# Side-chain replacements in a minibinder against a bacterial DUF1801 protein

Target, a bacterial DUF1801 domain-containing protein: MRSEKSRAPEVDAYIAAFPPEVRARLSVVRDLIRSLVPEATEVISYGIPTFDLHGHLVHFAGYARHIGFYPTSSGIEHFRDRLTGYKSARGSVQFSHDEPLPVDLIREIVLFRKTENQDKSSQKQSHSAPQR

Starting minibinder, 93 residues: MLTEKQIEKIAKVLKRVLSKLLKKAGKEKNLKKVDEFVEFMKAVMPFLPEDDVEEIVINFAIHFLKELKFSKEDREKTKKELKKELKEILKEN

This is the structural model for those sequences.
């Protein structure tokens, strides 16, 4: 399977360690991010699934009662009004296993983070040009 | 649940202990990664069950050190130091 070269076997193993219903939900999050940001590198960082695109893009983790989603503080703050129905803190949000995953919201957050990391990468590449 | 004051104290302990270890190991070029890890921990800590905070925080820190290729000996020494520091913070409310 050649298109699997961007899939990290360690993330496969991480997800496989959960009960089937949690595995399904973790796989939805993983596959959504892979489809939105196919150029991101998938790794395990800090012991949890992580996508990297010019730095950490997002982390996510499975827990007994929820998925923890960690798109950084900017990813949370930018979508603050859409997150009022979820348990959230600076840099994190929880998606209860008892509720449908908010796929559209996750998509928007991931795309925002993708653009944010791409913009920062472009600024670094042009940083030496302006001498003011 | 942890208070914001406790979270800030734990974050400072993590930064100090991990940075000291990296400097001792000649890994000063990775000090920026300690800052990134501490910011991640600040995102995690508000939701941790109070009874499990010590174990979970230390587990994340040990994974961070393993990712940076620290030996089992260094990781165990750090685990003991973090346990001591965190117990003092968790006694306060």
């Amino acid at each position: 399977m050649r298109s699997e070269k961007s899939r990290a076997p360690e993330v496969d193993a991480y997800i496989a360690a959960f009960p089937p219903e949690v595995r399904a939900r973790l796989s939805v999050v993983r596959d959504l991010i892979r489809s939105l940001v196919p150029e991101a590198t998938e790794v395990i960082s800090y012991g949890i699934p992580t996508f990297d695109l010019h730095g950490h893009l997002v982390h996510f983790a499975g827990y007994a009662r929820h998925i923890g989603f960690y798109p950084t503080s900017s990813g949370i703050e930018h979508f603050r009004d859409r997150l009022t129905g979820y348990k959230s803190a600076r840099g994190s949000v929880q998606f209860s296993h008892d509720e449908p995953l908010p796929v559209d919201l996750i998509r928007e957050i991931v795309l925002f983070r993708k653009t944010e990391n791409q913009d920062k990468s472009s600024q670094k590449q042009s940083h030496s040009a302006p001498q003011r | 649940m942890l208070t914001e004051k406790q979270i800030e104290k734990i974050a400072k302990v993590l930064k100090r202990v991990l940075s000291k270890l990296l400097k001792k190991a000649g890994k000063e070029k990775n000090l920026k990664k300690v800052d990134e890890f501490v910011e991640f921990m600040k995102a995690v800590m508000p939701f941790l069950p109070e009874d499990d905070v010590e174990e979970i925080v230390i587990n994340f820190a040990i994974h961070f050190l393993k990712e940076l290729k620290f030996s089992k000996e260094d990781r165990e020494k750090t685990k003991k130091e973090l346990k001591k520091e965190l117990k003092e913070i968790l006694k306060e409310n």

The site on the target combined strands with two loop segments, one around Tyr46 and one running from Lys87 to Ser92. The binder met it with helix 2, helix 3 and the loop between them.

All structures, and all verdicts on whether binding rose, fell or held steady, came from computation rather than experiment. Each step was made on the best design so far, called the baseline, and its replacements were carried forward only where stated.

## Step 1: V44I + F60H

This pair was predicted to bind much more weakly than the starting design. On binder helix 2, Ile44 lay against target Tyr70 as valine had. On helix 3, His60 traded phenylalanine's packing on target Tyr46 for a hydrogen bond to that residue's backbone. Binder Leu48 gained contact with target Tyr63, while binder Glu67 lost its hydrogen bond to target Ser45. The new polar contact may have been poor compensation for the lost packing.

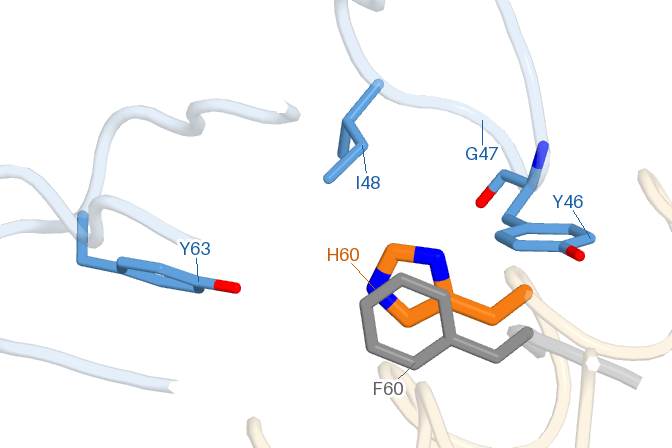
F60H near target Tyr46, Gly47, Ile48 and Tyr63, with the old side chain gray, the new one orange and target residues blue. Each close-up shows one of several predicted models, with close polar atoms joined by dashes; the description keeps to bonds found in a majority of the models.

## Step 2: F60V + H63D

Predicted affinity decreased sharply. Binder Val60 still reached target Tyr46, though with a smaller side chain. Binder His63, also on helix 3, had rested on target Tyr46 and Gly47, whereas aspartate only grazed Gly47. Together the replacements probably left the tyrosine less well covered.

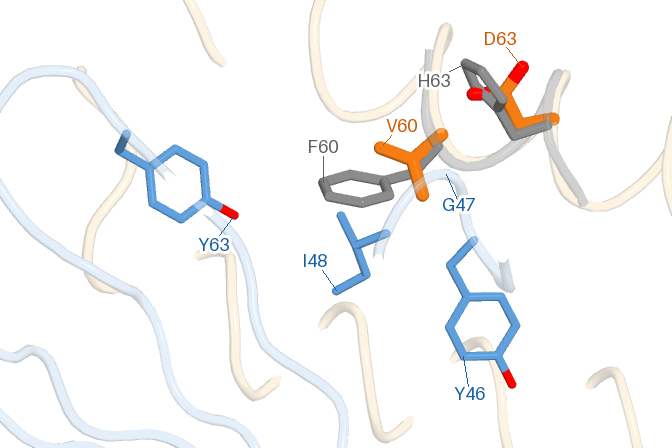
F60V + H63D beside target Tyr46, Gly47, Ile48 and Tyr63.

## Step 3: A43R + F47W

The variant was predicted to bind far more weakly, and it could not be placed reliably on the target. Binder Ala43, on helix 2, had sat against target Gly91 and hydrogen-bonded through its backbone to Ser92. Phe47, in the binder loop, had covered target Lys87, Ser88, Ala89, Ser92 and Gln94. Both replacements added bulk, so crowding was a plausible cause.

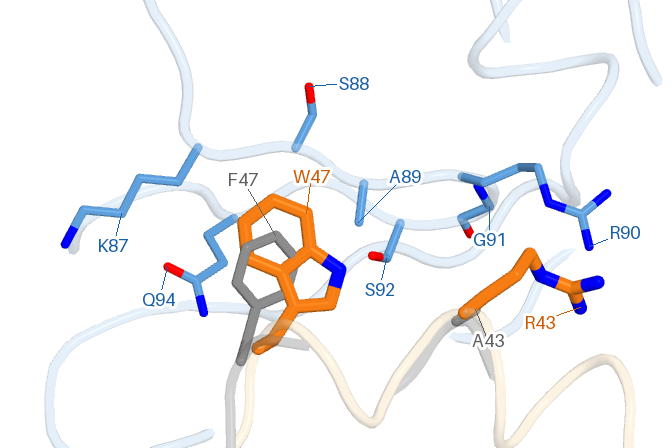
A43R + F47W laid onto the baseline pose, with target Lys87 through Ser92 and Gln94.

## Step 4: F37S + F60E

Predicted affinity fell steeply, and no dependable binding arrangement emerged. Binder Phe37, on helix 2, and Phe60 had both pressed against target Tyr46, with Phe37 also forming a backbone hydrogen bond to it. Exchanging both rings for polar groups presumably removed much of the tyrosine's hydrophobic surround.

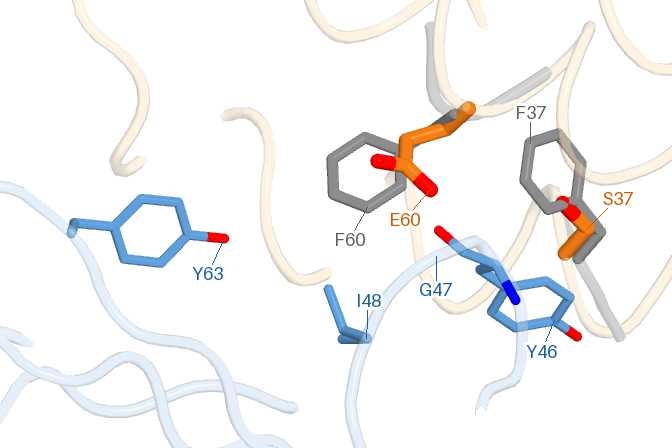
F37S + F60E superimposed on the baseline pose, near target Tyr46, Gly47, Ile48 and Tyr63.

## Step 5: F47Y + F64M

Much weaker binding was predicted, with the binder's position uncertain. Tyrosine added a hydroxyl to the binder ring facing the target's Lys87 loop, and flexible methionine replaced binder Phe64, a helix 3 partner of target Tyr46. Either could have disturbed the fit.

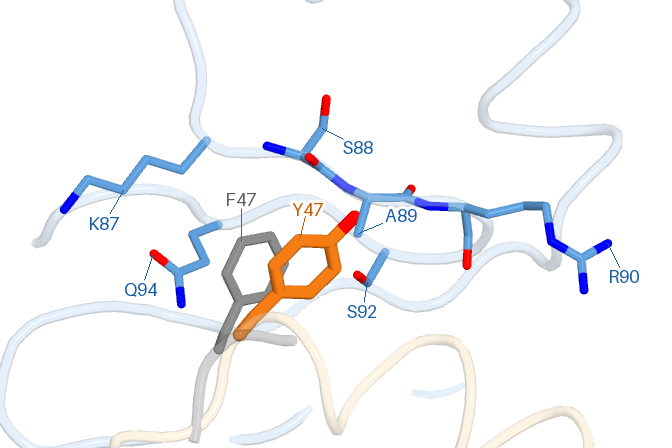
F47Y placed on the baseline pose, with target Lys87 through Arg90, Ser92 and Gln94.

## Step 6: A43S + N59D

Predicted affinity decreased. Binder Ser43 kept alanine's contact with target Gly91 and its backbone hydrogen bond to Ser92. Binder position 59, on helix 3, had no persistent target partner as either asparagine or aspartate. The contacts did not explain the loss.

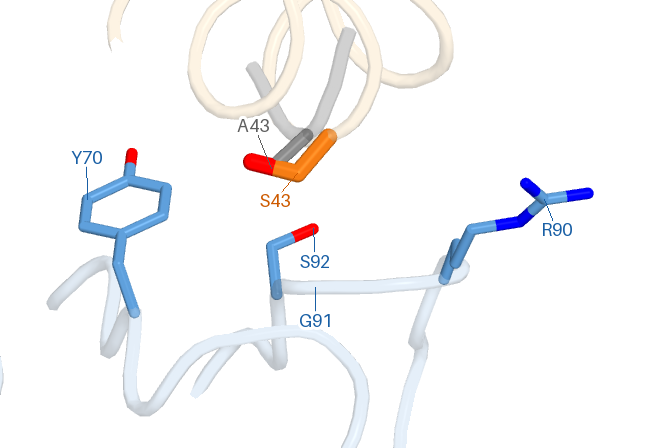
A43S with target Tyr70, Arg90, Gly91 and Ser92.

## Step 7: K32D + A43G

This design was predicted to bind more tightly and became the baseline. Binder position 32, on helix 2, made no lasting target contact before or after. Gly43 gave up alanine's packing on target Gly91, kept the bond to Ser92 and added a backbone-to-backbone hydrogen bond with Arg90. Binder Phe47 lost contact with target Ser92. Removing the methyl group may have let the backbones approach, although the charge reversal at position 32 could also have contributed.

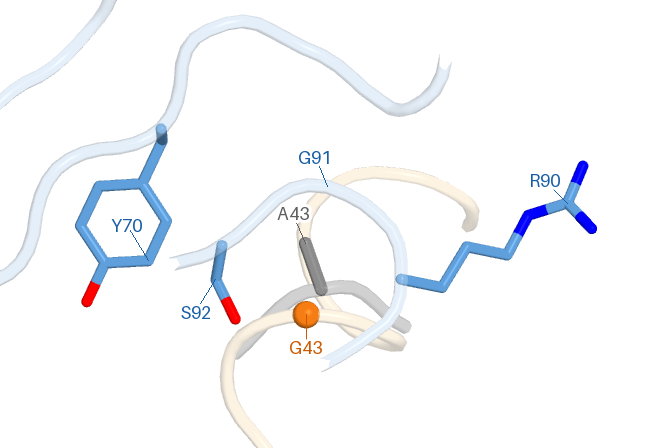
A43G beside target Tyr70, Arg90, Gly91 and Ser92.

## Step 8: E36Q + V44M

A large decrease in predicted affinity followed. Binder Glu36, on helix 2, had brushed target Tyr46 and His56, and glutamine brushed only Tyr46. Binder Met44 still met target Tyr70, but the backbone bond between binder Gly43 and target Arg90 disappeared. The longer methionine may have displaced its neighbor, though its effect was not isolated.

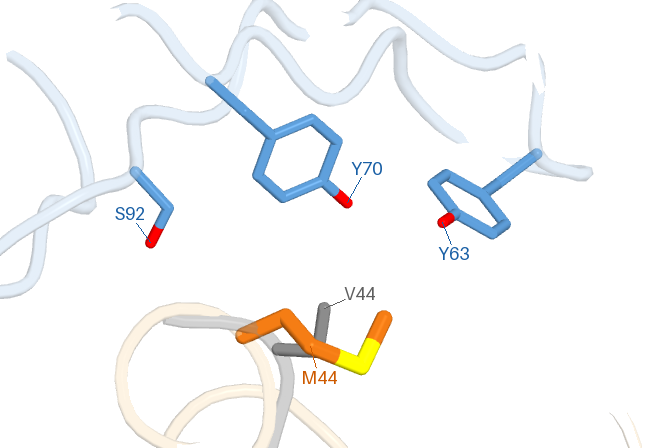
V44M with target Tyr63, Tyr70 and Ser92.

## Step 9: G43D + E67T

The pair was predicted to bind much more weakly. Binder Asp43 lost glycine's backbone bond to target Arg90 but formed a salt bridge with it, packed against and hydrogen-bonded to Gly91, and kept the Ser92 bond. On helix 3, binder Glu67 had hydrogen-bonded to target Ser45 and the Tyr46 backbone, while the shorter threonine held no stable contact. Losing that anchor, or filling the space at position 43, apparently outweighed the new interactions.

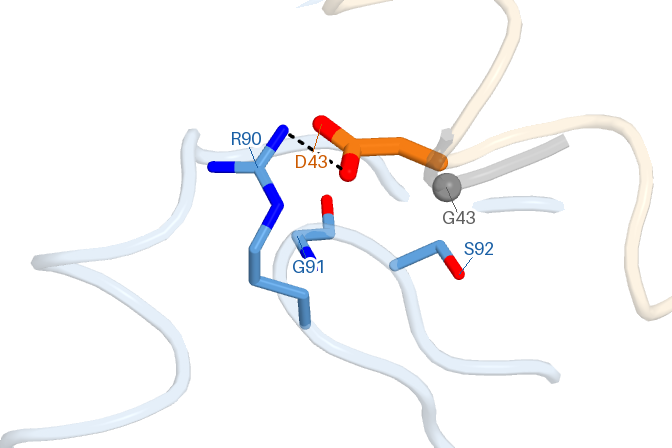
G43D beside target Arg90, Gly91 and Ser92.

## Step 10: K33W + P46M

Predicted affinity decreased. On binder helix 2, Lys33 had only skimmed target Tyr46. Trp33 instead lay against the target's terminal Arg132, which also formed a salt bridge with binder Glu36. In the binder loop, Met46 preserved proline's contact with target Ala89. However, target Arg90 lost its backbone bond to binder Gly43 and now lay near the like-charged binder Lys42. These changes may have cost more than contacts with a probably mobile chain end could return.

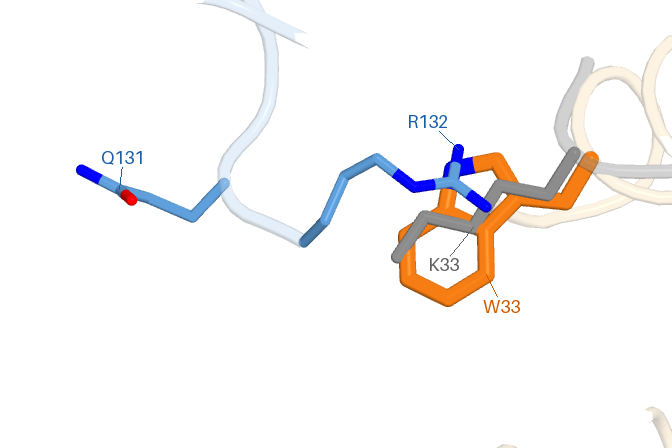
K33W with target Gln131 and Arg132.

## Step 11: E39H

This single replacement was predicted to weaken binding. Binder Glu39, on helix 2, had formed a salt bridge with target Arg90. Histidine leaned on the arginine and hydrogen-bonded to target Ser73, but the Gly43 backbone bond to Arg90 was lost and binder Lys42 again sat near that positive charge. The acid seemed to be the better partner for the arginine.

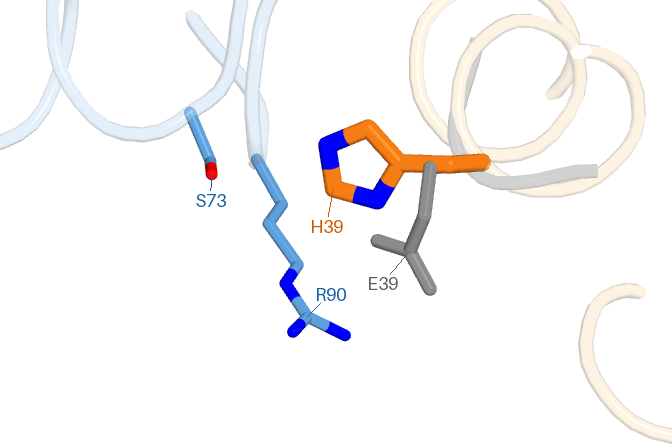
E39H with target Ser73 and Arg90.

## Step 12: F60L

Predicted affinity dropped steeply. Binder Leu60 scarcely reached target Tyr46, against which phenylalanine had packed. Since leucine is also hydrophobic, the reach and flat shape of the ring appeared to matter.

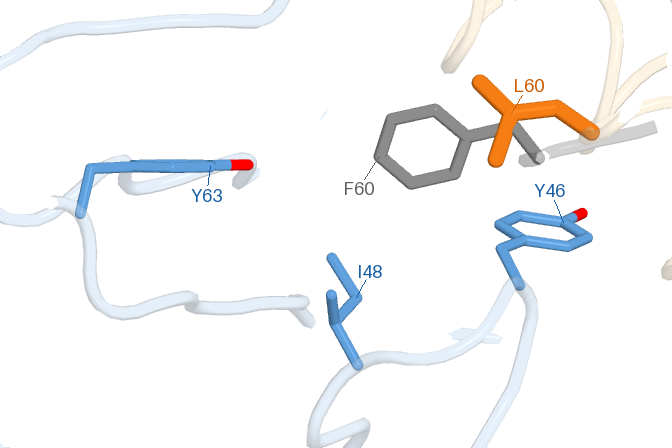
F60L near target Tyr46, Ile48 and Tyr63.

## Step 13: F40I + F60W

Far weaker binding was predicted, and the complex had no trustworthy geometry. Binder Phe40, on helix 2, had nestled among target Tyr46, Ile48, His59 and Tyr70. Isoleucine may have underfilled that space, and tryptophan may have been too large at binder position 60, but the two effects could not be separated.

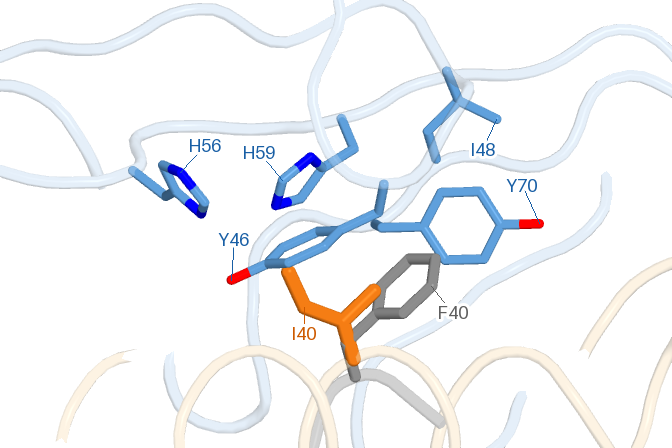
F40I with target Tyr46, Ile48, His56, His59 and Tyr70.

## Step 14: K42Y

Predicted affinity increased, and the replacement joined the baseline. Binder Lys42, on helix 2, had made only glancing contact with target Arg90, whereas tyrosine packed against it. An aromatic face suits arginine's flat, charged end, and removing the lysine probably also eased repulsion.

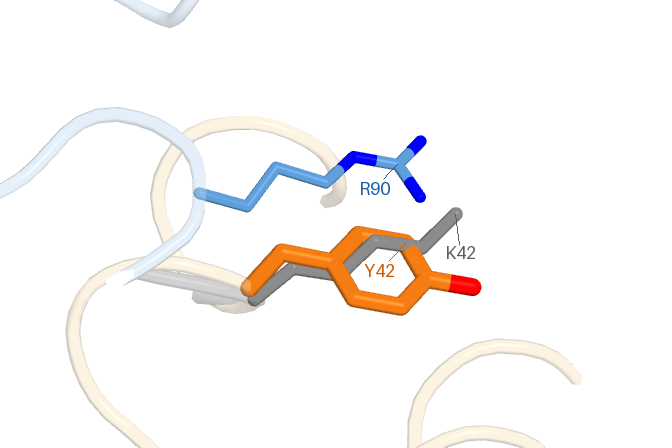
K42Y beside target Arg90.

## Step 15: F60E

The variant was predicted to bind much more weakly. Binder Glu60 retained only a marginal contact with target Tyr46. A flexible, charged side chain was probably a poor substitute for the ring, and this replacement alone was enough for a large loss like that in step 4.

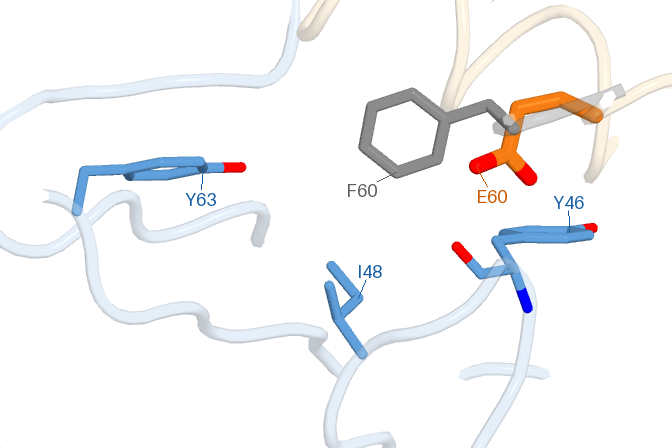
F60E near target Tyr46, Ile48 and Tyr63.

## Step 16: F47L + H63N

This pair was predicted to bind more tightly, and both replacements were carried forward. Binder Leu47 kept phenylalanine's contacts with target Lys87, Ser88, Ala89 and Gln94, reached Ser92 and added a backbone hydrogen bond to Gln94. Binder Asn63 covered target Tyr46 and Gly47 as histidine had.

Elsewhere, binder Pro49 settled against target Tyr63 and His66, the Gly43 backbone bond moved from target Arg90 to Gly91, and binder Phe37 lost its hydrogen bond to target Tyr46. The smaller side chains may have let the binder reseat, though neither could be credited alone.

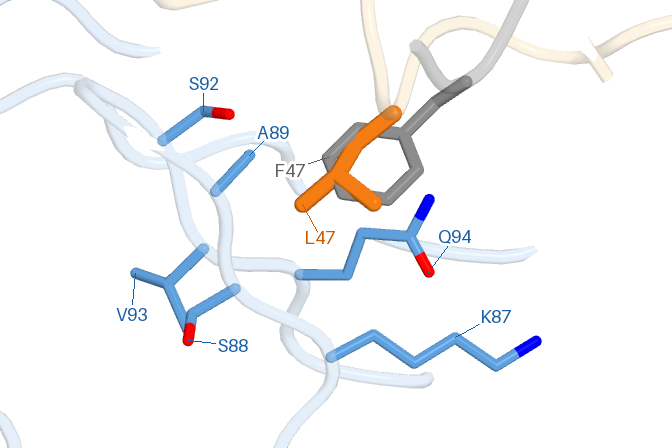
F47L with target Lys87, Ser88, Ala89, Ser92, Val93 and Gln94.

## Step 17: F37V + F64I

Predicted affinity decreased. Binder Val37 and Ile64 both remained against target Tyr46, so the partner was unchanged. These branched side chains probably enclosed it less fully than the phenylalanines had.

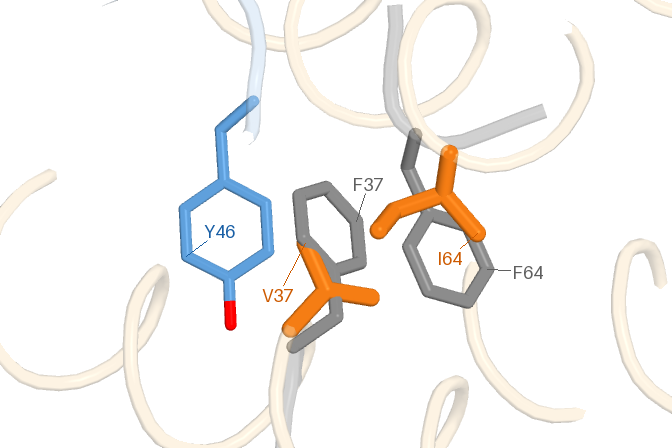
F37V + F64I around target Tyr46.

## Step 18: F40M

Binding was predicted to be much weaker. Binder Met40 kept contact with target Tyr46, His59 and Tyr70 but no longer reached Ile48. The Gly43 backbone bond returned from target Gly91 to Arg90, and binder Pro49 left target Tyr63 and His66. The rigid ring seemed both to fill this space and to help set the binder's position.

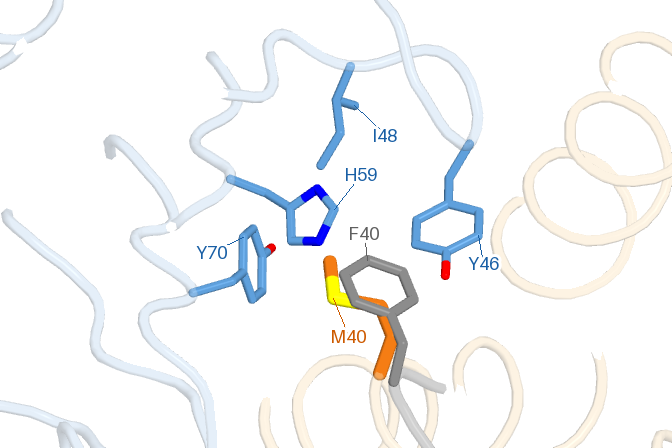
F40M among target Tyr46, Ile48, His59 and Tyr70.

## Step 19: E67Q

Predicted affinity was essentially unchanged, and the baseline kept its glutamate. Binder Gln67 still rested on target Ser45 but hydrogen-bonded to the Tyr46 backbone instead of to the serine. Length and hydrogen-bonding ability appeared to matter more here than charge.

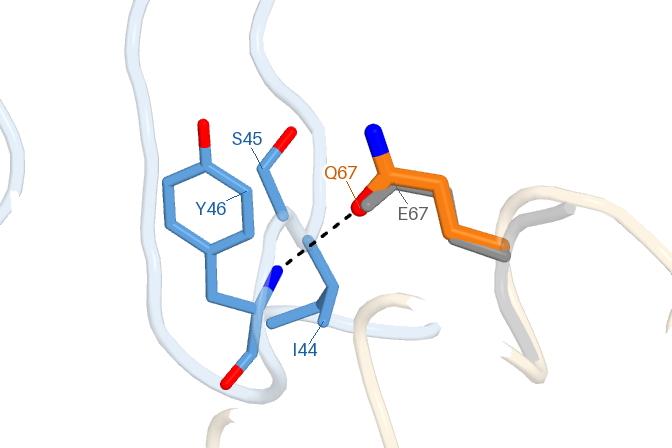
E67Q with target Ile44, Ser45 and Tyr46.

## The final design

The best design overall came from step 16 and carried K32D + K42Y + A43G + F47L + H63N. It was predicted to bind far more tightly than the starting design, with a confidently modelled interface.

Final sequence: MLTEKQIEKIAKVLKRVLSKLLKKAGKEKNLDKVDEFVEFMYGVMPLLPEDDVEEIVINFAINFLKELKFSKEDREKTKKELKKELKEILKEN

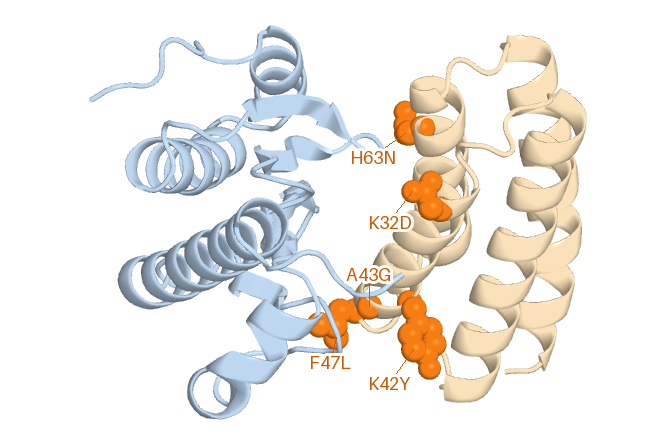
The whole final complex, with the target pale blue, the binder pale orange and side chains that differ from the start as orange spheres.

## What the predictions favor against this target

The predictions favored an aromatic enclosure for target Tyr46, built from binder Phe37, Phe40, Phe60 and Phe64. The evidence was clearest at positions 40 and 60, where even a single hydrophobic substitute greatly lowered predicted affinity. Beside this cluster, neutral asparagine fitted binder position 63, and position 67 accepted a long polar side chain, glutamate or glutamine, at target Ser45.

Along the target's Lys87 to Ser92 loop, the predictions favored an acid at binder position 39 and tyrosine at 42, both engaging Arg90. Glycine at binder position 43 and leucine at 47 accompanied backbone hydrogen bonds to the target, though each arrived with a second replacement. Binder Val44 against target Tyr70 and binder Pro46 against target Ala89 were never bettered.

The changes to avoid, as modelled, were trading away the phenylalanines around target Tyr46 and removing the acid that paired with Arg90. Paired replacements also argued, less firmly, against larger side chains at binder positions 43, 44 and 47 and a short one at 67. New hydrogen bonds or salt bridges did not raise predicted affinity in the variants that gave up these features.